# Mutating a minibinder against a fucolectin-like protein

The target is a fucolectin-like protein from Cobitinae.

Target sequence: MTGRSFHSCGTAPEKKEAKSSAIKSVEGEGPGGQRRVEKVLKRVLESENVARRGTAIQPSTYSTFVAQNAIDGKRYGSGEAAYCSITGSVLSPWWRLDLQYIYEIGTVIITDRSDGLPDQTNGAEIRIGNSLENKGNNNTRCAITSGFLRGQTISYSCNGMEGRYVNVVMTGRTSHLSLCEVEVYGKRNF

Starting binder: MTEEELLRRLSKSMGGAVSERFLAAARAFYAALKKAGALDNKRFSDDATLAEKYFRFSDVLYQ

Computed backbone of the complex, before any changes:
Amino acid sequence: MTGRSFHSCGTAPEKKEAKSSAIKSVEGEGPGGQRRVEKVLKRVLESENVARRGTAIQPSTYSTFVAQNAIDGKRYGSGEAAYCSITGSVLSPWWRLDLQYIYEIGTVIITDRSDGLPDQTNGAEIRIGNSLENKGNNNTRCAITSGFLRGQTISYSCNGMEGRYVNVVMTGRTSHLSLCEVEVYGKRNF
Amino acid sequence: MTEEELLRRLSKSMGGAVSERFLAAARAFYAALKKAGALDNKRFSDDATLAEKYFRFSDVLYQ
């Protein structure tokens, strides 16, 4: 509730369906819910995960877990890590997506591995921009990753930041960097 | 495309997951596509494209 948070403790004074959990009930019940579902579907069909058309690199590759695995369209982070990118254990590991065009980027979504190695994904910086200085790791920061535990998908709002390159980097740590899927929702900047 | 086909293809894109949340969201996605006349969209022959649209639909409505 935007700036209205006094209602939730103890016995609610009014039993009237105040829609306190209305967000969960918008999946298409009734005429108003049906129109919202239809509007969402239209926007979804018009949007595009632009990462799937890009190319990805990383400084080194652990076993067969190449950088491109992170943009193959699968949110699959189980012990079959063939669908993940994993760097070697190196200082300040990074992963870079080249979108080939400048996009206005709204959202970046990351899925981590489901076999319980969240330190390979937490604490990374999401960087967006057009420069390849320092491999693209000096571009503007959208977010720092946190809260991964085991096979989660977490969304980061980048609020229309413009960029051709999307980097994920763990600055100053010696670690693997693992990413089981990276999605980028944005619009081509004309 | 049938509902069973859509659920099977989406589950594969999620590593075979079958949870109550997945089933509810996937069935809602199917129903929405059917109502919109979009089940025969040629782009949905591609599993990755089908999964992409499902993921976005599910993320927006279920967050």

Every structure and binding effect described here is predicted by computer, not measured.

## The polar edge and the hydrophobic face

Problem: What does the first step, D to N at position 46 with A to R at position 48, do to the binder?

Solution: It scores level with the baseline, the starting design, which stays. N46 gives up the salt bridge to target R52. R48 brings a like charge near that arginine but also reaches target D72 and G73 and hydrogen-bonds to the I71 backbone, so gains may offset losses.

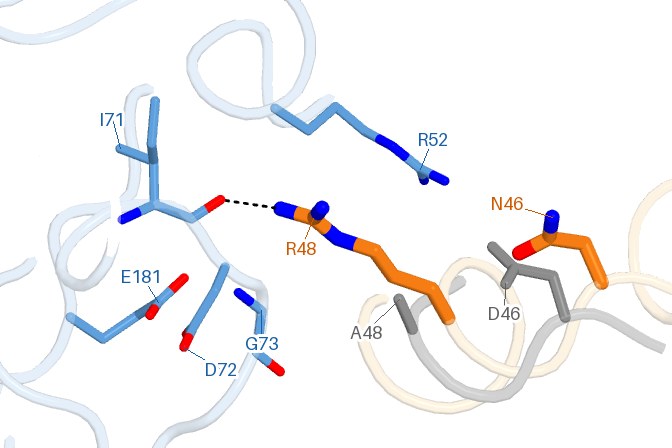
Binder positions 46 (D to N) and 48 (A to R) near target R52, I71 and D72, with old side chains gray, new ones orange and target residues blue. Here and below, any dashes link polar atoms that lie close in one sampled model; the text follows the consensus of the predictions, so the two can differ.

Problem: How do F to Y at position 57 and Y to S at position 62, both in helix 3, fare?

Solution: The pair underperforms heavily in silico and is dropped. Y57 keeps target V37, L41 and V44 and adds V40, while position 62 has little contact either way. The binder moves, and its F29 leaves target L41. A hydroxyl may suit this greasy patch poorly, but neither mutation is tested alone.

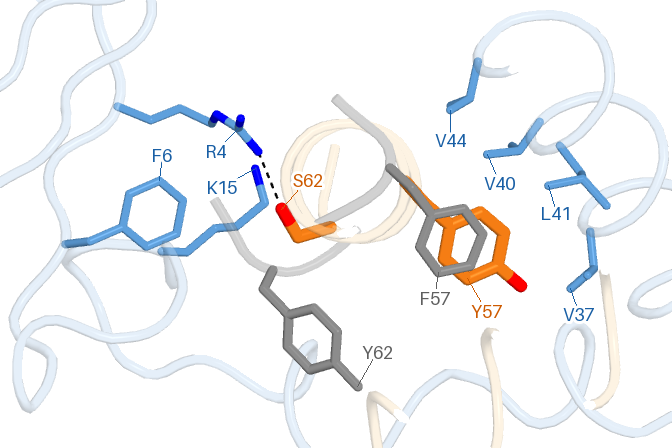
F to Y at position 57 and Y to S at position 62, with target V37, V40, L41 and V44.

## Helix 1 and the binder's loops

Problem: What follows from S to Y at position 13, in helix 1?

Solution: The variant outperforms the baseline in silico and replaces it. Serine only grazes the target's K74–Y76 loop, whereas tyrosine lies against G73 and K74. A flat ring plausibly suits the exposed glycine backbone and lysine's hydrocarbon stem. The binder also resettles, and its R43 hydrogen-bonds to the backbone of target L45.

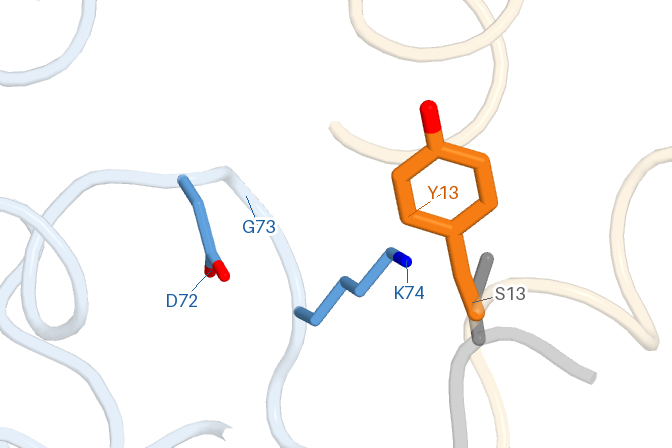
S to Y at position 13, beside target D72, G73 and K74.

Problem: And K to R at position 12, next door?

Solution: The design scores about the same, so lysine stays. Lysine brushes target K74 and arginine brushes Y76, leaving the same charge at the fringe of the interface.

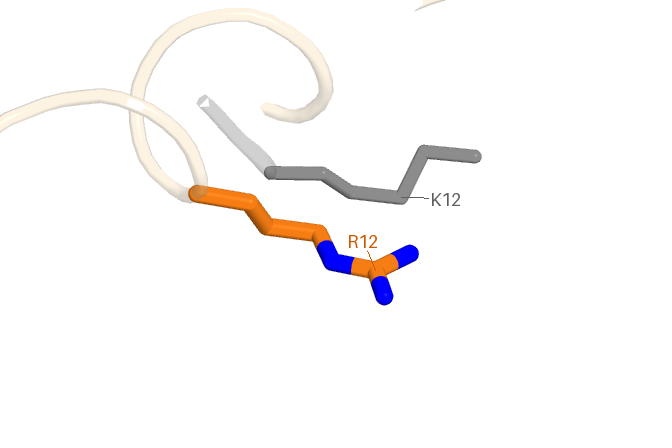
K to R at position 12, with no target residue close enough to draw.

Problem: What about G to W at position 15, in a loop, plus F to Q at position 55, in helix 3?

Solution: This step scores far below the baseline and is discarded. W15 reaches target Y83, where glycine only skimmed Y76 and S78, and Q55 still meets R75. But the binder shifts, separating its Y13 from target G73 and breaking its T49 hydrogen bond to target R52. Either mutation could be responsible.

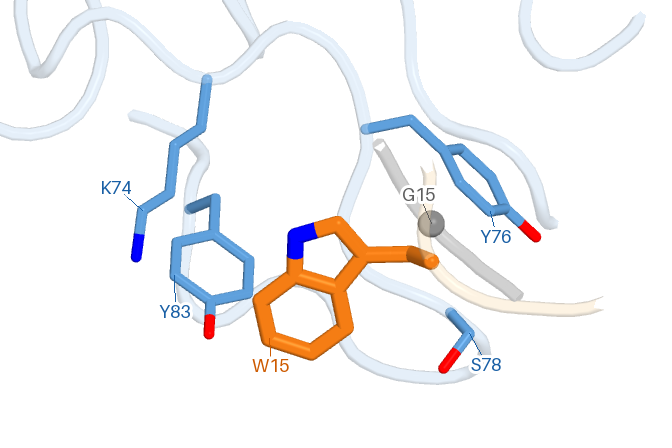
G to W at position 15, with target K74, Y76, S78 and Y83.

Problem: How does A to L at position 38, in another loop, compare?

Solution: It ties with the baseline in silico and is not kept. Like alanine, leucine makes only glancing contact with target L45, so the extra bulk apparently buries little.

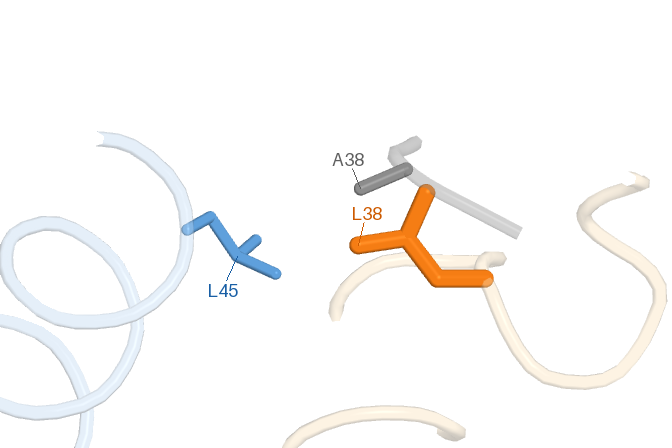
A to L at position 38, near target L45.

## Along the binding face

Problem: What happens with D to N at position 46 and F to Q at position 57?

Solution: The pair scores far below the baseline and is set aside. No reliable bound arrangement emerges. Before, D46 paired with target R52 and F57 covered V37 and V44. Since N46 was tolerated alongside R48, the likelier cause is polar glutamine facing a hydrophobic patch.

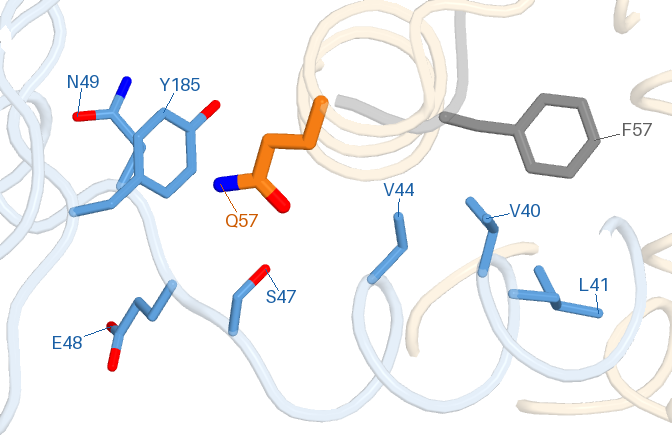
F to Q at position 57, overlaid on the earlier pose, with target V40, L41 and V44.

Problem: Next come F to Q at position 55 and V to Q at position 60: with what result?

Solution: Together they underperform by a wide margin in silico, and the baseline stands. Position 55 loses its hold on target R75. Position 60 keeps V40 but loses a backbone hydrogen bond to R36, and binder Y13 leaves target G73 and K74. Making two nonpolar side chains polar may loosen the whole face.

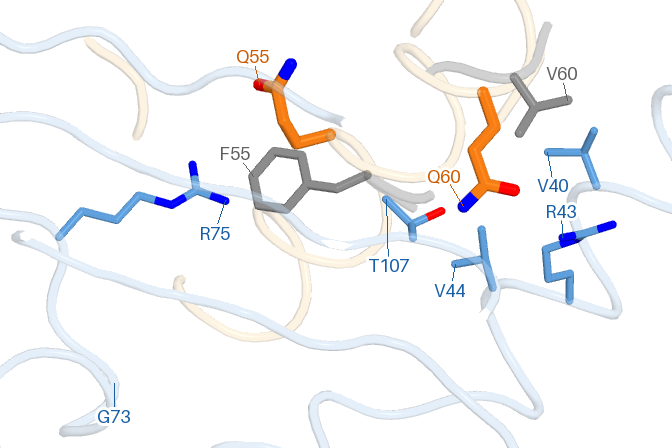
V to Q at position 60 and F to Q at position 55, with target V40, V44 and R75.

Problem: Where do L to F at position 6 and Y to S at position 13 leave the design?

Solution: It scores far below the baseline, so neither is retained. The complex cannot be placed with confidence. Serine removes the ring that covered target G73 and K74. L6 had no consistent target contact, but phenylalanine there might disturb the binder's own fold.

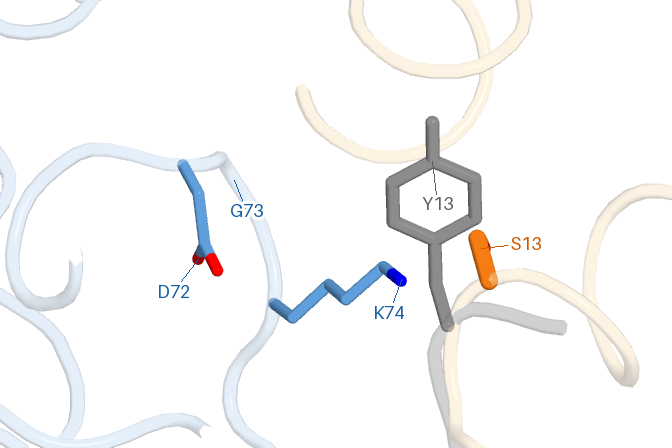
Y to S at position 13, overlaid on the earlier pose, with target D72, G73 and K74.

Problem: What does F to Q at position 55 do alone?

Solution: It underperforms sharply in silico, and F55 stays. Both side chains contact target R75 and the binder shifts, so contacts alone explain little. An aromatic ring can stack against arginine's charged group, which glutamine probably cannot match. This mutation could account for much of the loss in both earlier pairs containing it.

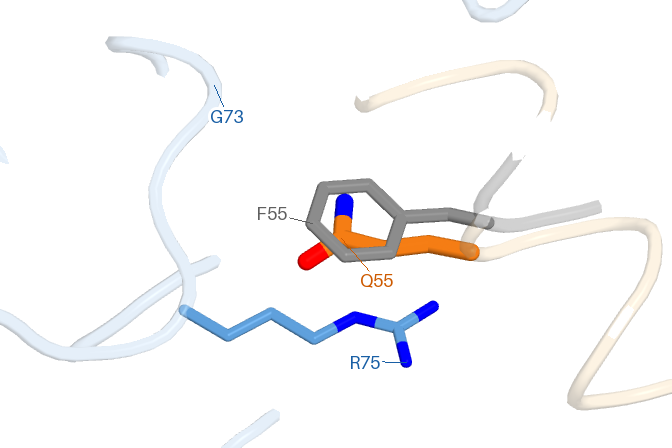
F to Q at position 55, with target G73 and R75.

Problem: How about A to R at position 48 with Y to D at position 62?

Solution: The result is a draw in silico, leaving the baseline unchanged. R48, unlike alanine, again reaches target D72 and the I71 backbone, at the price of crowding positively charged R52. Position 62 trades faint contact with target V26 and E27 for faint contact with S20 and A22.

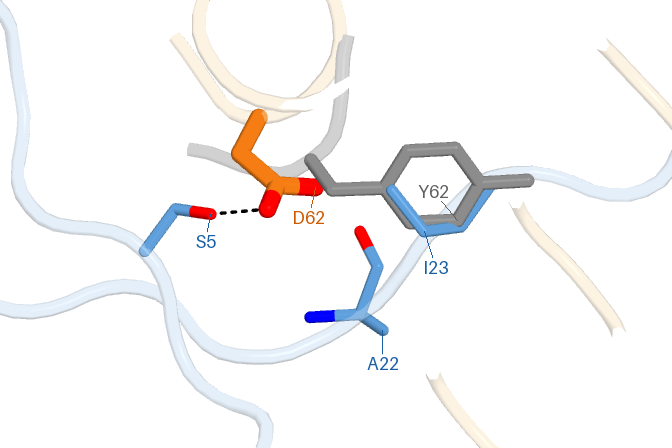
Y to D at position 62, with the old binder overlaid on the new pose, near target S5, A22 and I23.

## The binder's C-terminus

Problem: What comes of L to M at position 61 and Q to M at position 63?

Solution: The pair scores above the baseline and takes its place. M61 touches target V37 and V40, as leucine did, while M63 grazes T153 where glutamine had no steady partner. Binder F57 adds target V40. Flexible methionine may fit the valines more closely, though this step cannot separate the two mutations.

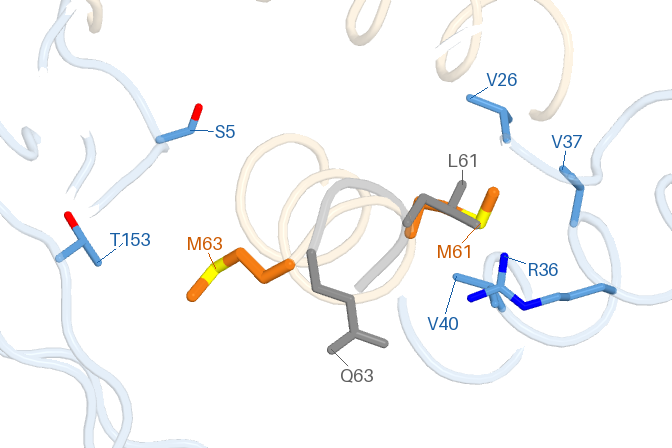
L to M at position 61 and Q to M at position 63, with the old binder overlaid on the new pose, near target V37, V40 and T153.

Problem: What if M to L at position 61 is made alone?

Solution: The variant falls far below the baseline in silico, so M61 remains. Leucine leaves target V37 and V40 for I23. It reached both valines before M63 arrived, so the preference for methionine may depend on that neighbor.

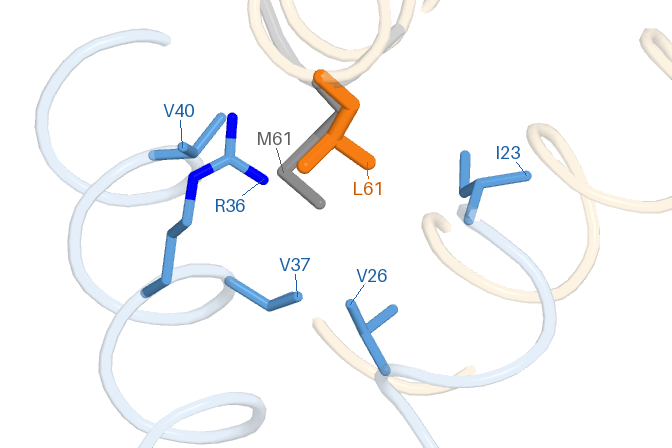
M to L at position 61, with target I23, V37 and V40.

## Around the target's R52 and G73–R75 loop

Problem: What is the effect of Y to Q at position 13?

Solution: It underperforms severely in silico and is rejected. Glutamine only brushes target G73 and K74, which tyrosine covered, and binder R43 loses its hydrogen bond to target L45. Length seems no substitute for a ring.

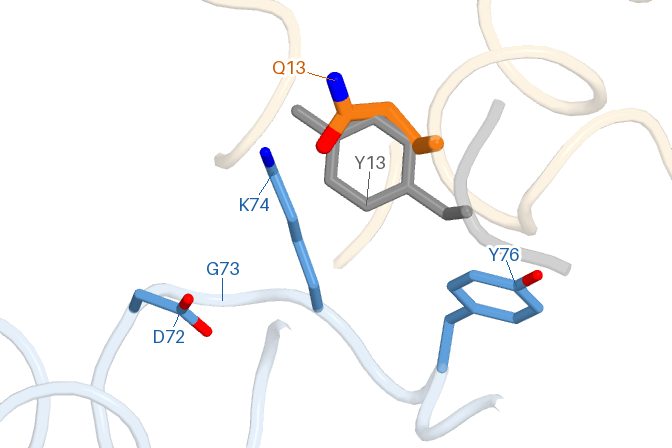
Y to Q at position 13, with target G73, K74 and Y76.

Problem: And Y to A at position 13?

Solution: Alanine scores below the baseline, though less dramatically than glutamine, and Y13 stays. It skims target K74, R75 and Y76, much as serine did, and the binder shifts. All three alternatives lack tyrosine's broad surface, but the contacts do not explain why glutamine costs more than alanine.

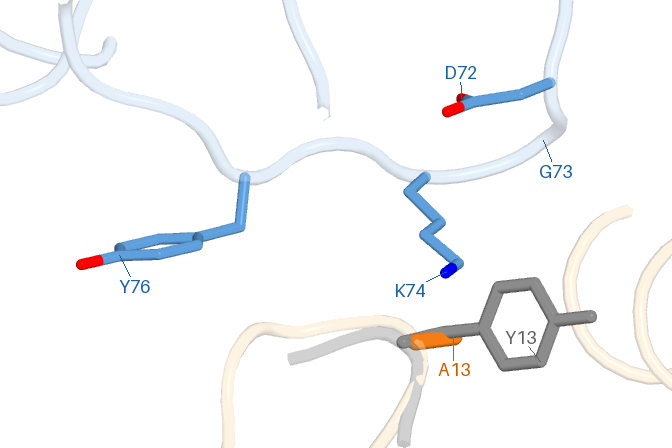
Y to A at position 13, with target G73, K74 and Y76.

Problem: How do E to R at position 52 and F to I at position 55 fare?

Solution: They score far below the baseline and are not adopted. No dependable binding mode appears. Binder E52 had a salt bridge to target R52 and a hydrogen bond to the N49 backbone, and arginine would probably repel the former partner. Isoleucine also removes the ring beside target R75, so both may contribute.

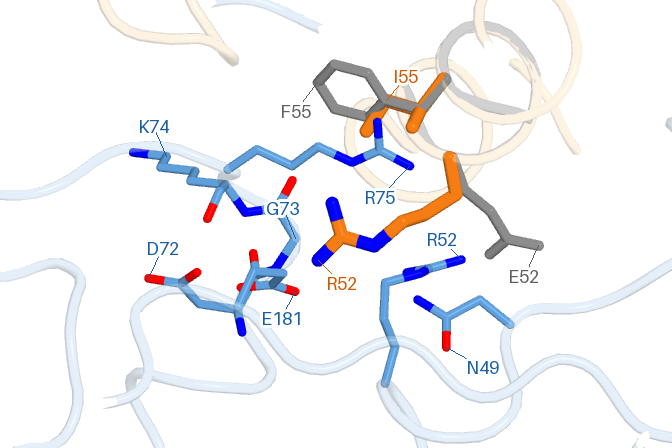
E to R at position 52 and F to I at position 55, overlaid on the earlier pose, with target N49, R52 and R75.

## What this target wants

The best design carries S to Y at position 13, L to M at position 61 and Q to M at position 63. It far outperforms the start in silico, with a confidently predicted interface.

Its sequence: MTEEELLRRLSKYMGGAVSERFLAAARAFYAALKKAGALDNKRFSDDATLAEKYFRFSDVMYM

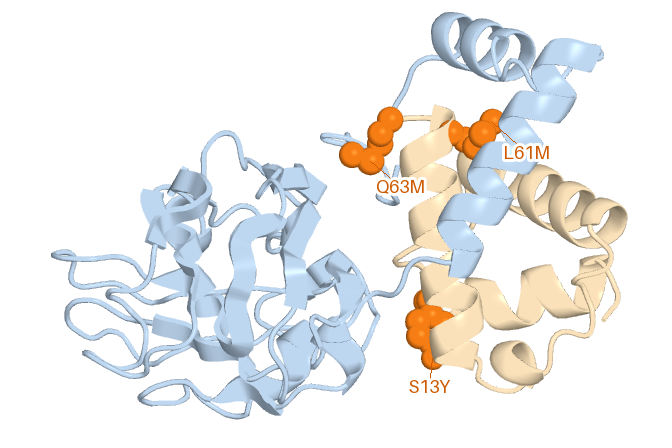
The final complex, with the target pale blue, the binder pale orange and side chains that differ from the start as orange spheres.

The predictions favor nonpolar cover for target V37, V40, L41 and V44, supplied by binder F29, L33, F57, V60 and M61. Methionine is preferred over leucine at position 61, at least alongside M63. They also favor two aromatic rings on the target's loop: binder Y13 against G73 and K74, and F55 against R75.

Complementary charges surround this core. Binder D46 and E52 pair with target R52, binder D59 with target R75, and binder K35 with target E38, though none is tested alone and D46 can be given up when R48 is added. The substitutions at binder positions 12, 38 and 48 bring no predicted gain.

The predictions argue against replacing the binder's rings at 13 and 55 with small or polar side chains. More tentatively, since the evidence comes from paired mutations, they disfavor polar groups at 57 and 60 and a positive charge at 52.